# Minibinder design against a TRAM domain-containing protein

Target, a TRAM domain-containing protein: MGSAYRVVVRRRGKTEKTRHDTLEGALDALQARLQELANRQRPHVERAFLREVEPGDQVAVRGELRGPRGLNAGIDVRGDGSAEAFTGRLSRQVVPREAGEDVYAALRRVAAPDGR

Starting binder: SKDLENAIEYLNELYKDVKKEAKGEGEKVMKLFEKIYNKILEDLKNGKSDLDIQKDAFDLIKDAKISEKEKKIVKKYAQQILYNMFGYILKPYQ

Predicted structure:
Amino acid sequence: MGSAYRVVVRRRGKTEKTRHDTLEGALDALQARLQELANRQRPHVERAFLREVEPGDQVAVRGELRGPRGLNAGIDVRGDGSAEAFTGRLSRQVVPREAGEDVYAALRRVAAPDGR
Amino acid sequence: SKDLENAIEYLNELYKDVKKEAKGEGEKVMKLFEKIYNKILEDLKNGKSDLDIQKDAFDLIKDAKISEKEKKIVKKYAQQILYNMFGYILKPYQ
Repeated sequence: MGSAYRVVVRRRGKTEKTRHDTLEGALDALQARLQELANRQRPHVERAFLREVEPGDQVAVRGELRGPRGLNAGIDVRGDGSAEAFTGRLSRQVVPREAGEDVYAALRRVAAPDGR
Repeated sequence: SKDLENAIEYLNELYKDVKKEAKGEGEKVMKLFEKIYNKILEDLKNGKSDLDIQKDAFDLIKDAKISEKEKKIVKKYAQQILYNMFGYILKPYQ
């Protein structure tokens, strides 16, 4: 119970959990792991599912961040390589990117203490 | 294994959150939803594939002796669990 922030990275058959003392540490870890997994994605994605579910409709990797004061946010990386940031646990809201922002910058913006 | 333990913890937290959102849906809906949760947990422990787990959950809804309106409600909550666990919703028989 020492760490205030929790990062969960999920992909087919794997669930990784890490704990972090700071928001910056959690965000850095989440970004690094998602970028690593996204870079390792092979062109041949899950074949049985891809024939039934379009790659863009499939979340290949999900990163979630939980923290104090109800912080719940994350990033979905889809099978076609696109990505979206979101807030919330179940009723998730897509975080629109501002001009010049990638999804990681958008996540950091909404996770900040005065996040918008 | 550690991956299985992490997945079970994630499922349990997710189920707790979905139950809270489903509060007030009625006894038949909540009983079937609990049955679906228990089936997902069992299937995870038995090492079933993502496809088989989703099929088992949807089969429980299909075979349930409740109204179609109630099935639609249960399907909504079951899909929240399945989408968060696996990142997609199975669309059999397209």

All structures and binding effects here are computed predictions, not laboratory measurements.

## Round 1

Binder mutations are tyrosine 10 to tryptophan and phenylalanine 86 to threonine. Tyr10, in helix 1, lies against target Val8, Arg10 and Glu64, hydrogen-bonding to the last; Phe86, in helix 4, grazes target Arg10 and Val59.

Predicted binding versus the starting baseline: advantage to the baseline. Trp10 still meets target Val8 and Arg10 but leaves Glu64, and binder Asn84 loses its bond to target Arg62. The larger ring may fit poorly, though Thr86 could also be responsible.

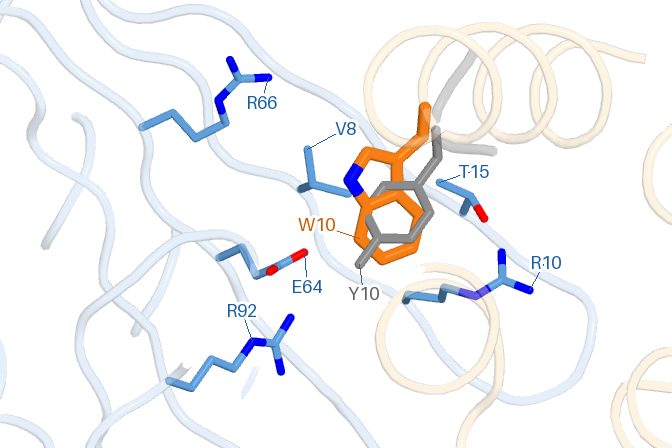
Tyrosine 10 to tryptophan, old side chain gray and new orange, with target residues including Val8, Arg10 and Glu64 in blue. Here and below, any dashes link polar atoms that lie close in one sampled model; a bond that most other predictions lack is treated as absent in the text.

## Round 2

The binder takes valine 18 to leucine and glycine 87 to glutamate. Val18, in helix 1, touches target Leu90; Gly87, in the loop after helix 4, hydrogen-bonds backbone to backbone with target Val59.

With these mutations, predicted affinity falls steeply. No reliable pose emerges. A side chain at binder position 87 may hinder the close backbone approach, but its effect is not isolated.

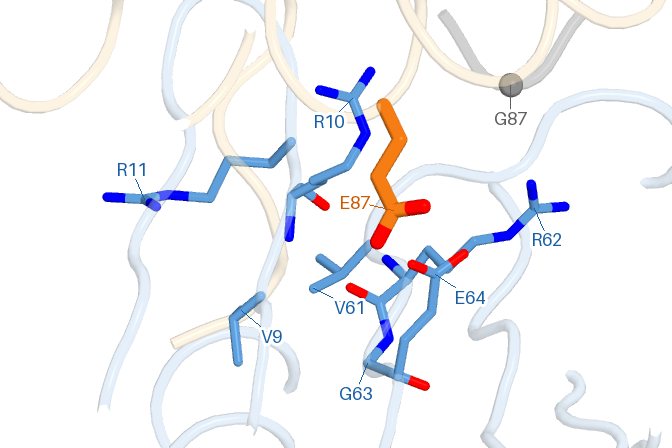
Glycine 87 to glutamate, overlaid on the earlier pose near target Arg10, Arg62 and Glu64.

## Round 3

Binder helix 4 receives glutamine 80 to tyrosine and asparagine 84 to lysine. Gln80 brushes target Leu90, while Asn84 hydrogen-bonds to target Arg62 and Arg92 and, through its backbone, Arg10.

Modeling suggests that the pair greatly loosens binding relative to the baseline. The binder cannot be placed with confidence. Lysine among the target's arginines plausibly replaces hydrogen bonding with repulsion.

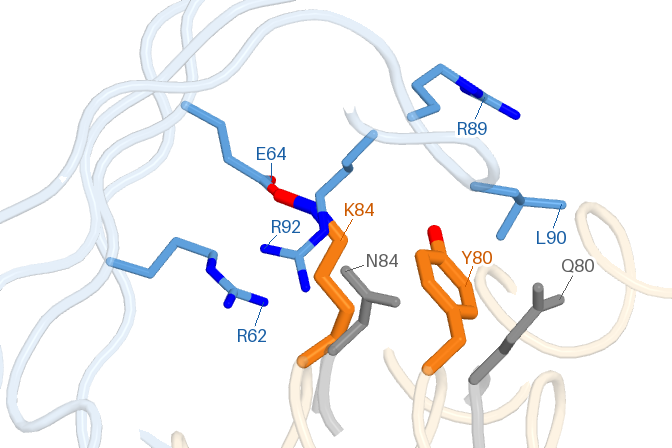
Asparagine 84 to lysine and glutamine 80 to tyrosine, with target Arg62, Leu90 and Arg92.

## Round 4

Binder mutations are asparagine 6 to aspartate and tyrosine 88 to lysine. Asn6, in helix 1, touches target Lys17 and hydrogen-bonds to the Thr15 backbone; loop residue Tyr88 rests against target Phe49 and Gln58.

The variant is predicted to be roughly affinity-preserving, and the baseline stays. Asp6 forms a salt bridge with target Lys17, and Lys88 with target Glu46. These gains may be offset by like charges: Lys88 nears target Arg12, and binder Asp50 nears target Glu46.

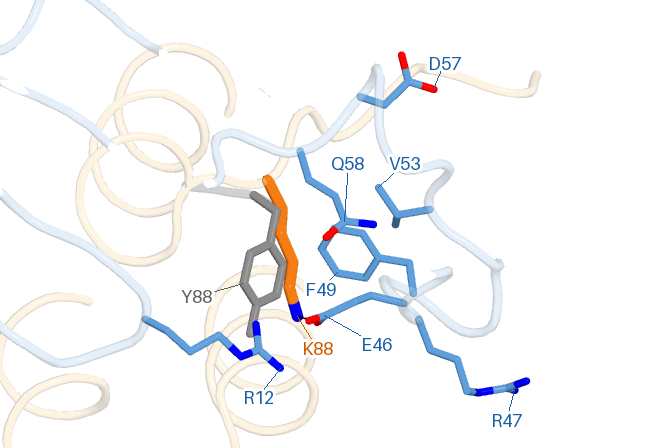
Tyrosine 88 to lysine, with target Arg12, Glu46, Phe49 and Gln58.

## Round 5

The binder takes phenylalanine 33 to leucine in helix 2 and glutamine 94 to asparagine at the C-terminus. Neither original residue holds steady contact with the target.

The pair makes predicted binding stronger, and both mutations enter the baseline. The new residues also lack steady contacts. Elsewhere, salt bridges appear from binder Glu13 to target Arg89 and binder Asp50 to target Arg12, and binder Gln80 settles against target Leu90. Any benefit seems indirect, perhaps through helix packing.

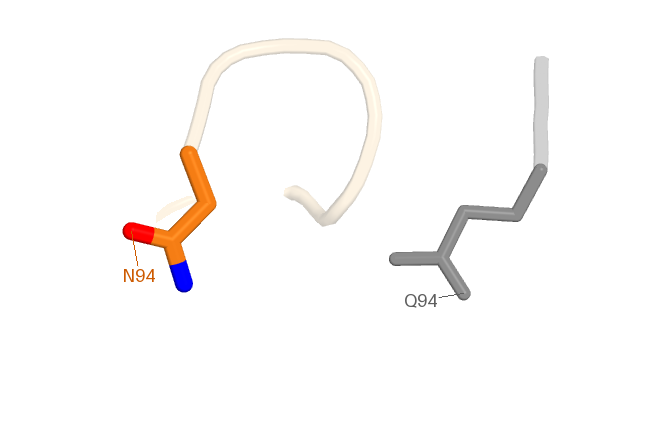
Glutamine 94 to asparagine, with the old binder overlaid on the new pose and no target residue nearby.

## Round 6

Binder mutations are lysine 16 to glutamate and leucine 90 to methionine. Lys16, in helix 1, has no stable target contact; the binder's Leu90, in the terminal loop, grazes target Glu52 and Val53.

Predicted binding versus the baseline: a large advantage to the baseline. The pose shifts and binder Asp50 loses its salt bridge to target Arg12. Neither new residue steadily touches the target, so direct contacts leave the drop unexplained.

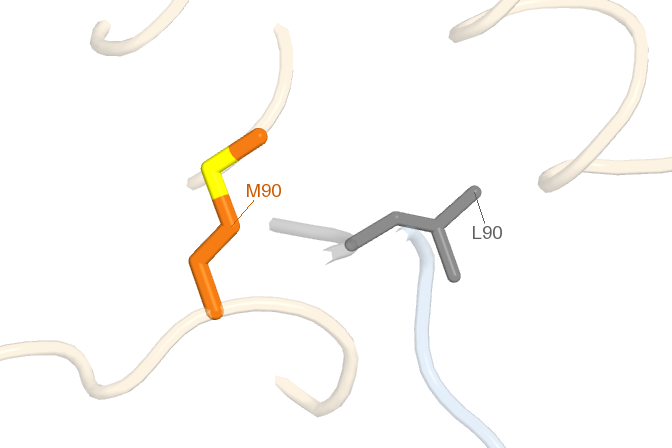
Leucine 90 to methionine, with the old binder overlaid on the new pose and no target residue in range.

## Round 7

Binder helix 1 receives asparagine 6 to histidine and glutamate 13 to leucine. Asn6 hydrogen-bonds to the target's Thr15 backbone, and Glu13 forms salt bridges with target Arg6, Arg66 and Arg89.

With these changes, expected affinity drops sharply. There is no trustworthy pose to inspect. Leucine cannot balance the arginines' charge, a likely cost to which histidine may add.

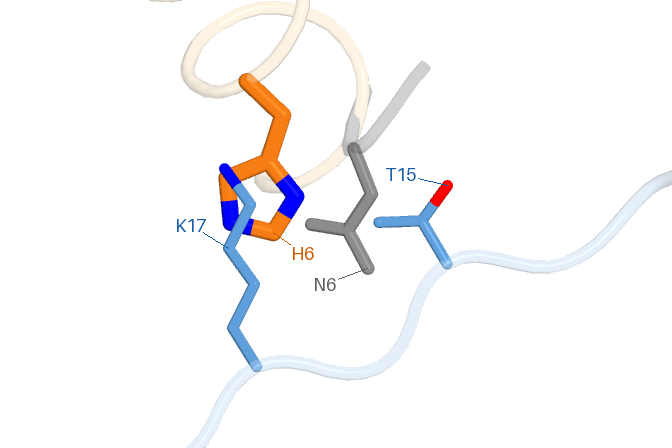
Asparagine 6 to histidine, overlaid on the earlier pose beside target Thr15 and Lys17.

## Round 8

The binder takes asparagine 6 to aspartate and tyrosine 10 to leucine. Asn6 bonds to the target's Thr15 backbone; Tyr10 lies against target Arg10 and hydrogen-bonds to Glu64.

The modeled complex suggests essentially unchanged binding, and the baseline stays. Asp6 still touches target Thr15, and Leu10 target Arg10. Binder Glu13 loses its bridges to target Arg6 and Arg89, while binder Tyr77 reaches target Leu90. The Glu64 hydrogen bond appears dispensable here.

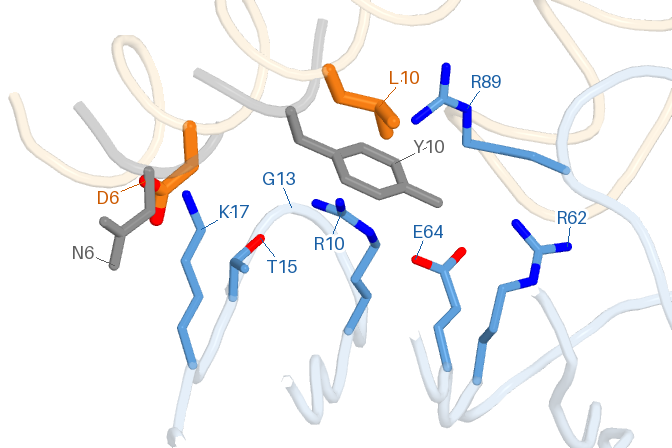
Tyrosine 10 to leucine and asparagine 6 to aspartate, with target Arg10, Thr15, Lys17 and Glu64.

## Round 9

Binder mutations are methionine 85 to serine and tyrosine 88 to leucine. The backbone of Met85, in helix 4, hydrogen-bonds to target Arg10; Tyr88 now rests against target Val53 and Gln58.

The variant is predicted to be strongly affinity-lowering. In a shifted pose, Ser85 only skims target Arg10 and Leu88 has no steady partner. The smaller side chains may leave this end of the binder poorly anchored.

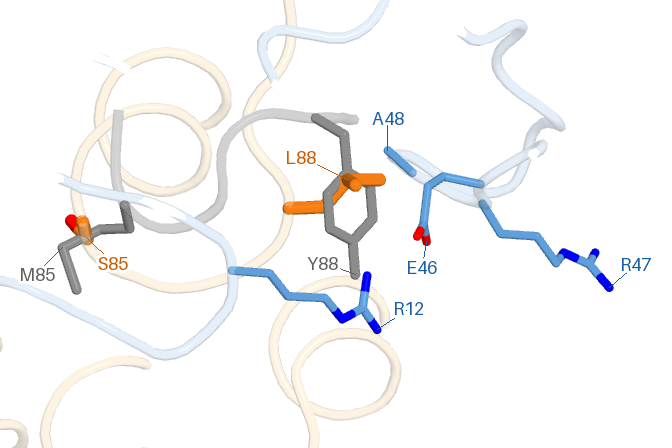
Tyrosine 88 to leucine and methionine 85 to serine, old binder overlaid on the new pose, with target Arg12, Glu46 and Arg47.

## Round 10

The binder takes glutamate 21 to phenylalanine and glycine 87 to serine. Glu21, in helix 1, touches target Leu90 and hydrogen-bonds to Ser91; Gly87 pairs with the target's Val59 backbone.

The mutations make computed binding weaker. The binder adopts a different pose, with Phe21 against target Leu90 and Ser87 only brushing target Val59. Losing the hydrogen bonds at these positions probably contributes.

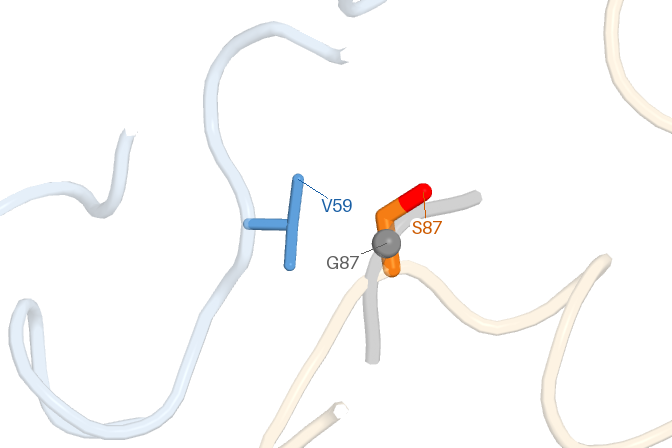
Glycine 87 to serine, beside target Val59.

## Round 11

Binder mutations are asparagine 84 to glutamine and glycine 87 to tyrosine. Asn84 hydrogen-bonds to target Arg62, and Gly87 to the target's Val59 backbone.

Predicted binding versus the baseline: the baseline leads by far. The pose is unresolved. Both replacements add bulk where the chains approach closely, so crowding is a plausible cause.

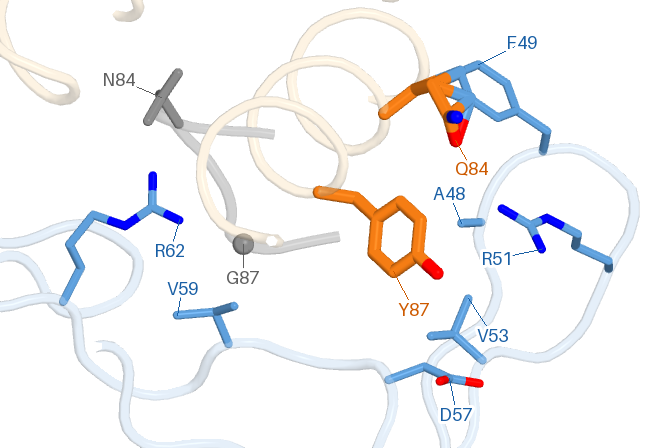
Glycine 87 to tyrosine and asparagine 84 to glutamine, with target Phe49, Val59 and Arg62.

## Round 12

The binder takes glutamate 21 to tyrosine and tyrosine 88 to asparagine. Glu21 contacts target Leu90 and Ser91; Tyr88 covers target Val53 and Gln58.

With this pair, modeled affinity plunges. The pose shifts, Tyr21 keeps target Leu90 without bonding to Ser91, and Asn88 scarcely reaches target Val53, Asp57 and Gln58. A short amide probably cannot replace the ring's packing surface, though either mutation may contribute.

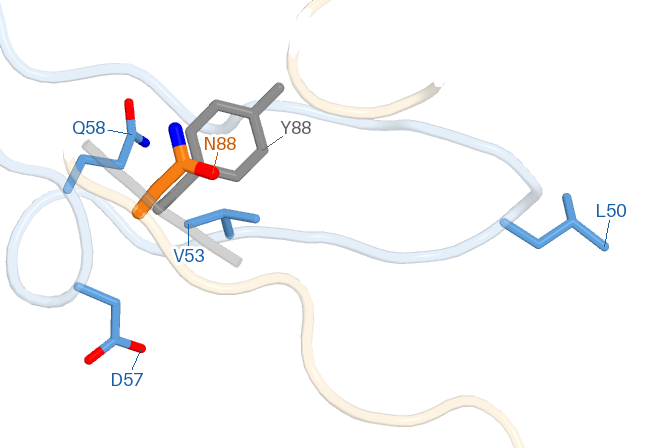
Tyrosine 88 to asparagine, with target Val53, Asp57 and Gln58.

## Round 13

Binder mutations are glutamate 21 to tryptophan and glycine 87 to leucine. The original residues hydrogen-bond to target Ser91 and Val59, respectively.

The modeled complex suggests looser binding than the baseline's. Trp21 leans on target Ser91, while Leu87 keeps the backbone bond and touches target Arg11, Val59 and Arg62. However, the pose shifts, separating binder Tyr10 from target Glu64 and binder Val18 from target Leu90. Accommodating the bulk may displace helix 1.

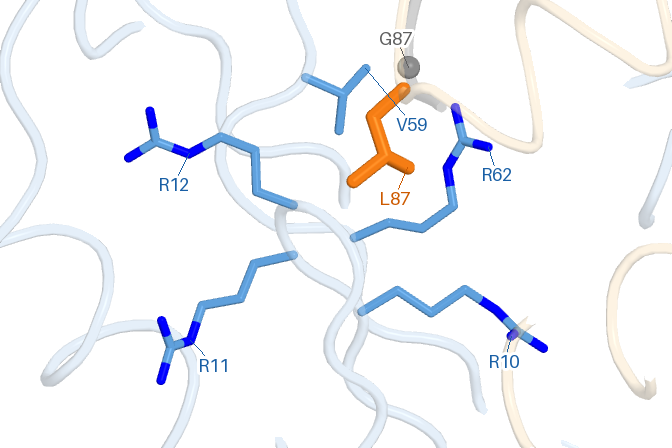
Glycine 87 to leucine, with target Arg11, Val59 and Arg62.

## Round 14

The binder takes tyrosine 10 to phenylalanine and proline 92 to glutamate. Tyr10 contacts target Arg10 and Glu64; Pro92, in the terminal loop, grazes target Glu52.

The variant is computed to be severely affinity-lowering, with no dependable pose. Since leucine is tolerated at binder position 10 in round 8, the missing hydroxyl seems an insufficient explanation. Repulsion between Glu92 and target Glu52 is another possibility.

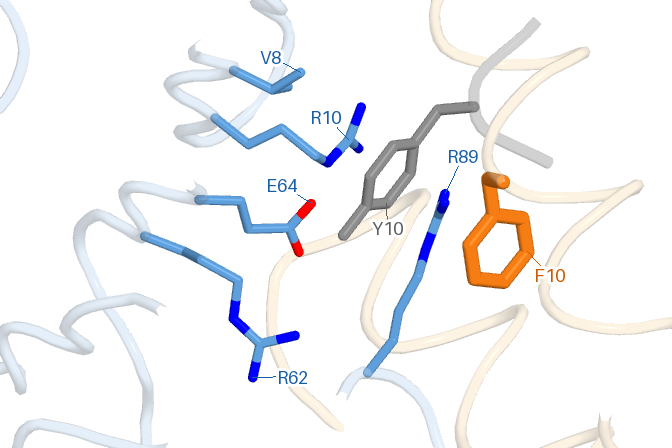
Tyrosine 10 to phenylalanine, overlaid on the earlier pose near target Arg10, Arg62 and Glu64.

## Round 15

Binder mutations are glutamine 80 to lysine and tyrosine 88 to phenylalanine. Gln80 sits against target Leu90, and Tyr88 against target Val53 and Gln58.

The pair makes predicted binding much weaker, and the binder's placement is uncertain. Lys80 may bring positive charge too near target Arg89 and Arg92, but this cannot be separated from the loss of the tyrosine hydroxyl.

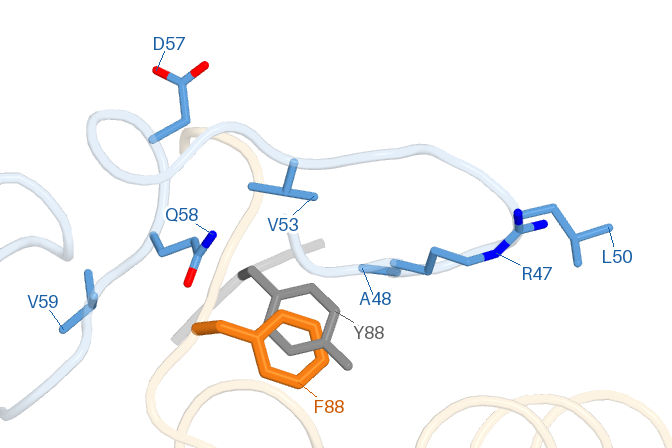
Tyrosine 88 to phenylalanine, with target Val53, Asp57 and Gln58.

## Round 16

The binder takes phenylalanine 86 to serine and tyrosine 88 to histidine. Phe86 lightly touches target Val59; Tyr88 lies on target Val53 and Gln58.

Predicted binding versus the baseline: a wide advantage to the baseline. The pose shifts, with Ser86 skimming target Arg10 and Arg62, and His88 meeting target Arg12 and bonding to the Val59 backbone. Binder Glu13, Asp50 and Tyr83 lose their links to target Arg89, Arg12 and Arg78, respectively, which may outweigh the new contacts.

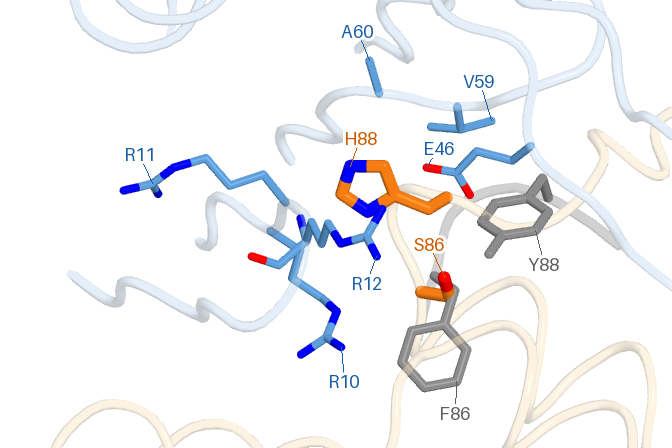
Tyrosine 88 to histidine and phenylalanine 86 to serine, old binder overlaid on the new pose, with target Arg10, Arg12 and Val59.

## Round 17

The binder's terminal loop receives leucine 90 to methionine and proline 92 to lysine. Both original residues graze target Glu52, and the leucine also brushes target Val53.

With these mutations, predicted affinity climbs steeply, and both join the baseline. Met90 only skims target Arg51, Glu52 and Val53, and Lys92 has no steady partner. Binder Asn6 trades its bond to target Thr15 for one to Lys17, and binder Leu14 meets target Leu90. The contacts do not clearly explain so large a gain. Met90 also features in round 6's drop, so Lys92 or the combination may matter.

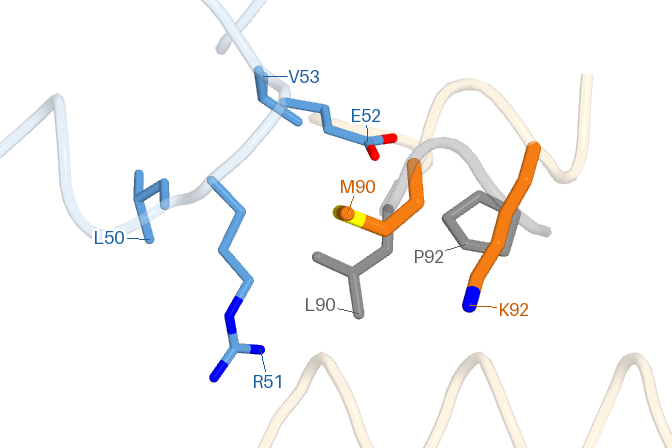
Leucine 90 to methionine and proline 92 to lysine, with target Arg51, Glu52 and Val53.

## Round 18

Binder mutations are glutamate 13 to glycine and tyrosine 88 to leucine. Glu13 forms a salt bridge with target Arg66 and touches Arg89; Tyr88 contacts target Val53 and Gln58.

The pair makes expected binding far weaker. Gly13 hardly reaches target Arg89, and Leu88 retains only target Gln58. The lost salt bridge and reduced packing are likely costs, and glycine may also destabilize helix 1.

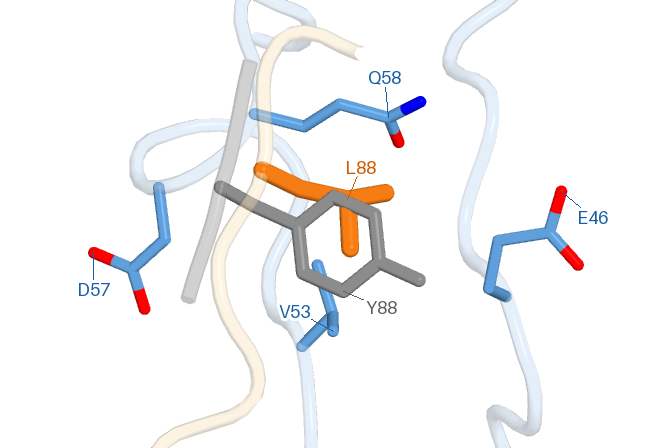
Tyrosine 88 to leucine, with target Val53, Asp57 and Gln58.

## Final design and target preferences

The best design comes from round 17 and is predicted to bind far better than the start, with a confidently modeled interface. It carries phenylalanine 33 to leucine, leucine 90 to methionine, proline 92 to lysine and glutamine 94 to asparagine.

Final binder: SKDLENAIEYLNELYKDVKKEAKGEGEKVMKLLEKIYNKILEDLKNGKSDLDIQKDAFDLIKDAKISEKEKKIVKKYAQQILYNMFGYIMKKYN

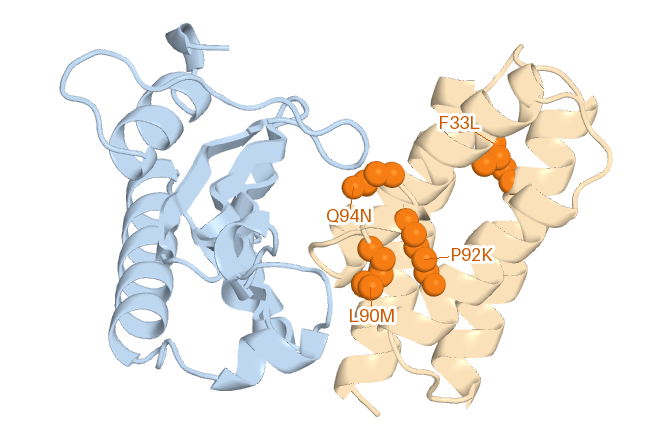
The final complex, target pale blue and binder pale orange, with side chains that differ from the start as orange spheres.

The predictions favor an acidic helix 1 facing the target's basic residues: binder Asp3, Glu9, Glu13 and Asp17 pair with target Lys14, Lys17, Arg66 and Arg89, respectively. Binder Leu14, Val18, Tyr77 and Gln80 supply packing around target Leu90. Binder position 10 accepts tyrosine or leucine against target Arg10, and position 6 asparagine or aspartate.

Further along the binder, they favor hydrogen bonds from Tyr83 to target Arg78 and Asn84 to target Arg62, a glycine at 87 against the target's Val59 backbone, and Tyr88 on target Val53 and Gln58. Of the replacements at 88, only lysine, which finds a salt bridge, appears in a variant that holds level.

Because mutations come in pairs, individual preferences remain inferences. The predicted gains arise outside the main contacts, and the predictions argue against removing the binder's charge at 13, placing lysine at 80 or 84, shrinking 88 or adding a side chain at 87.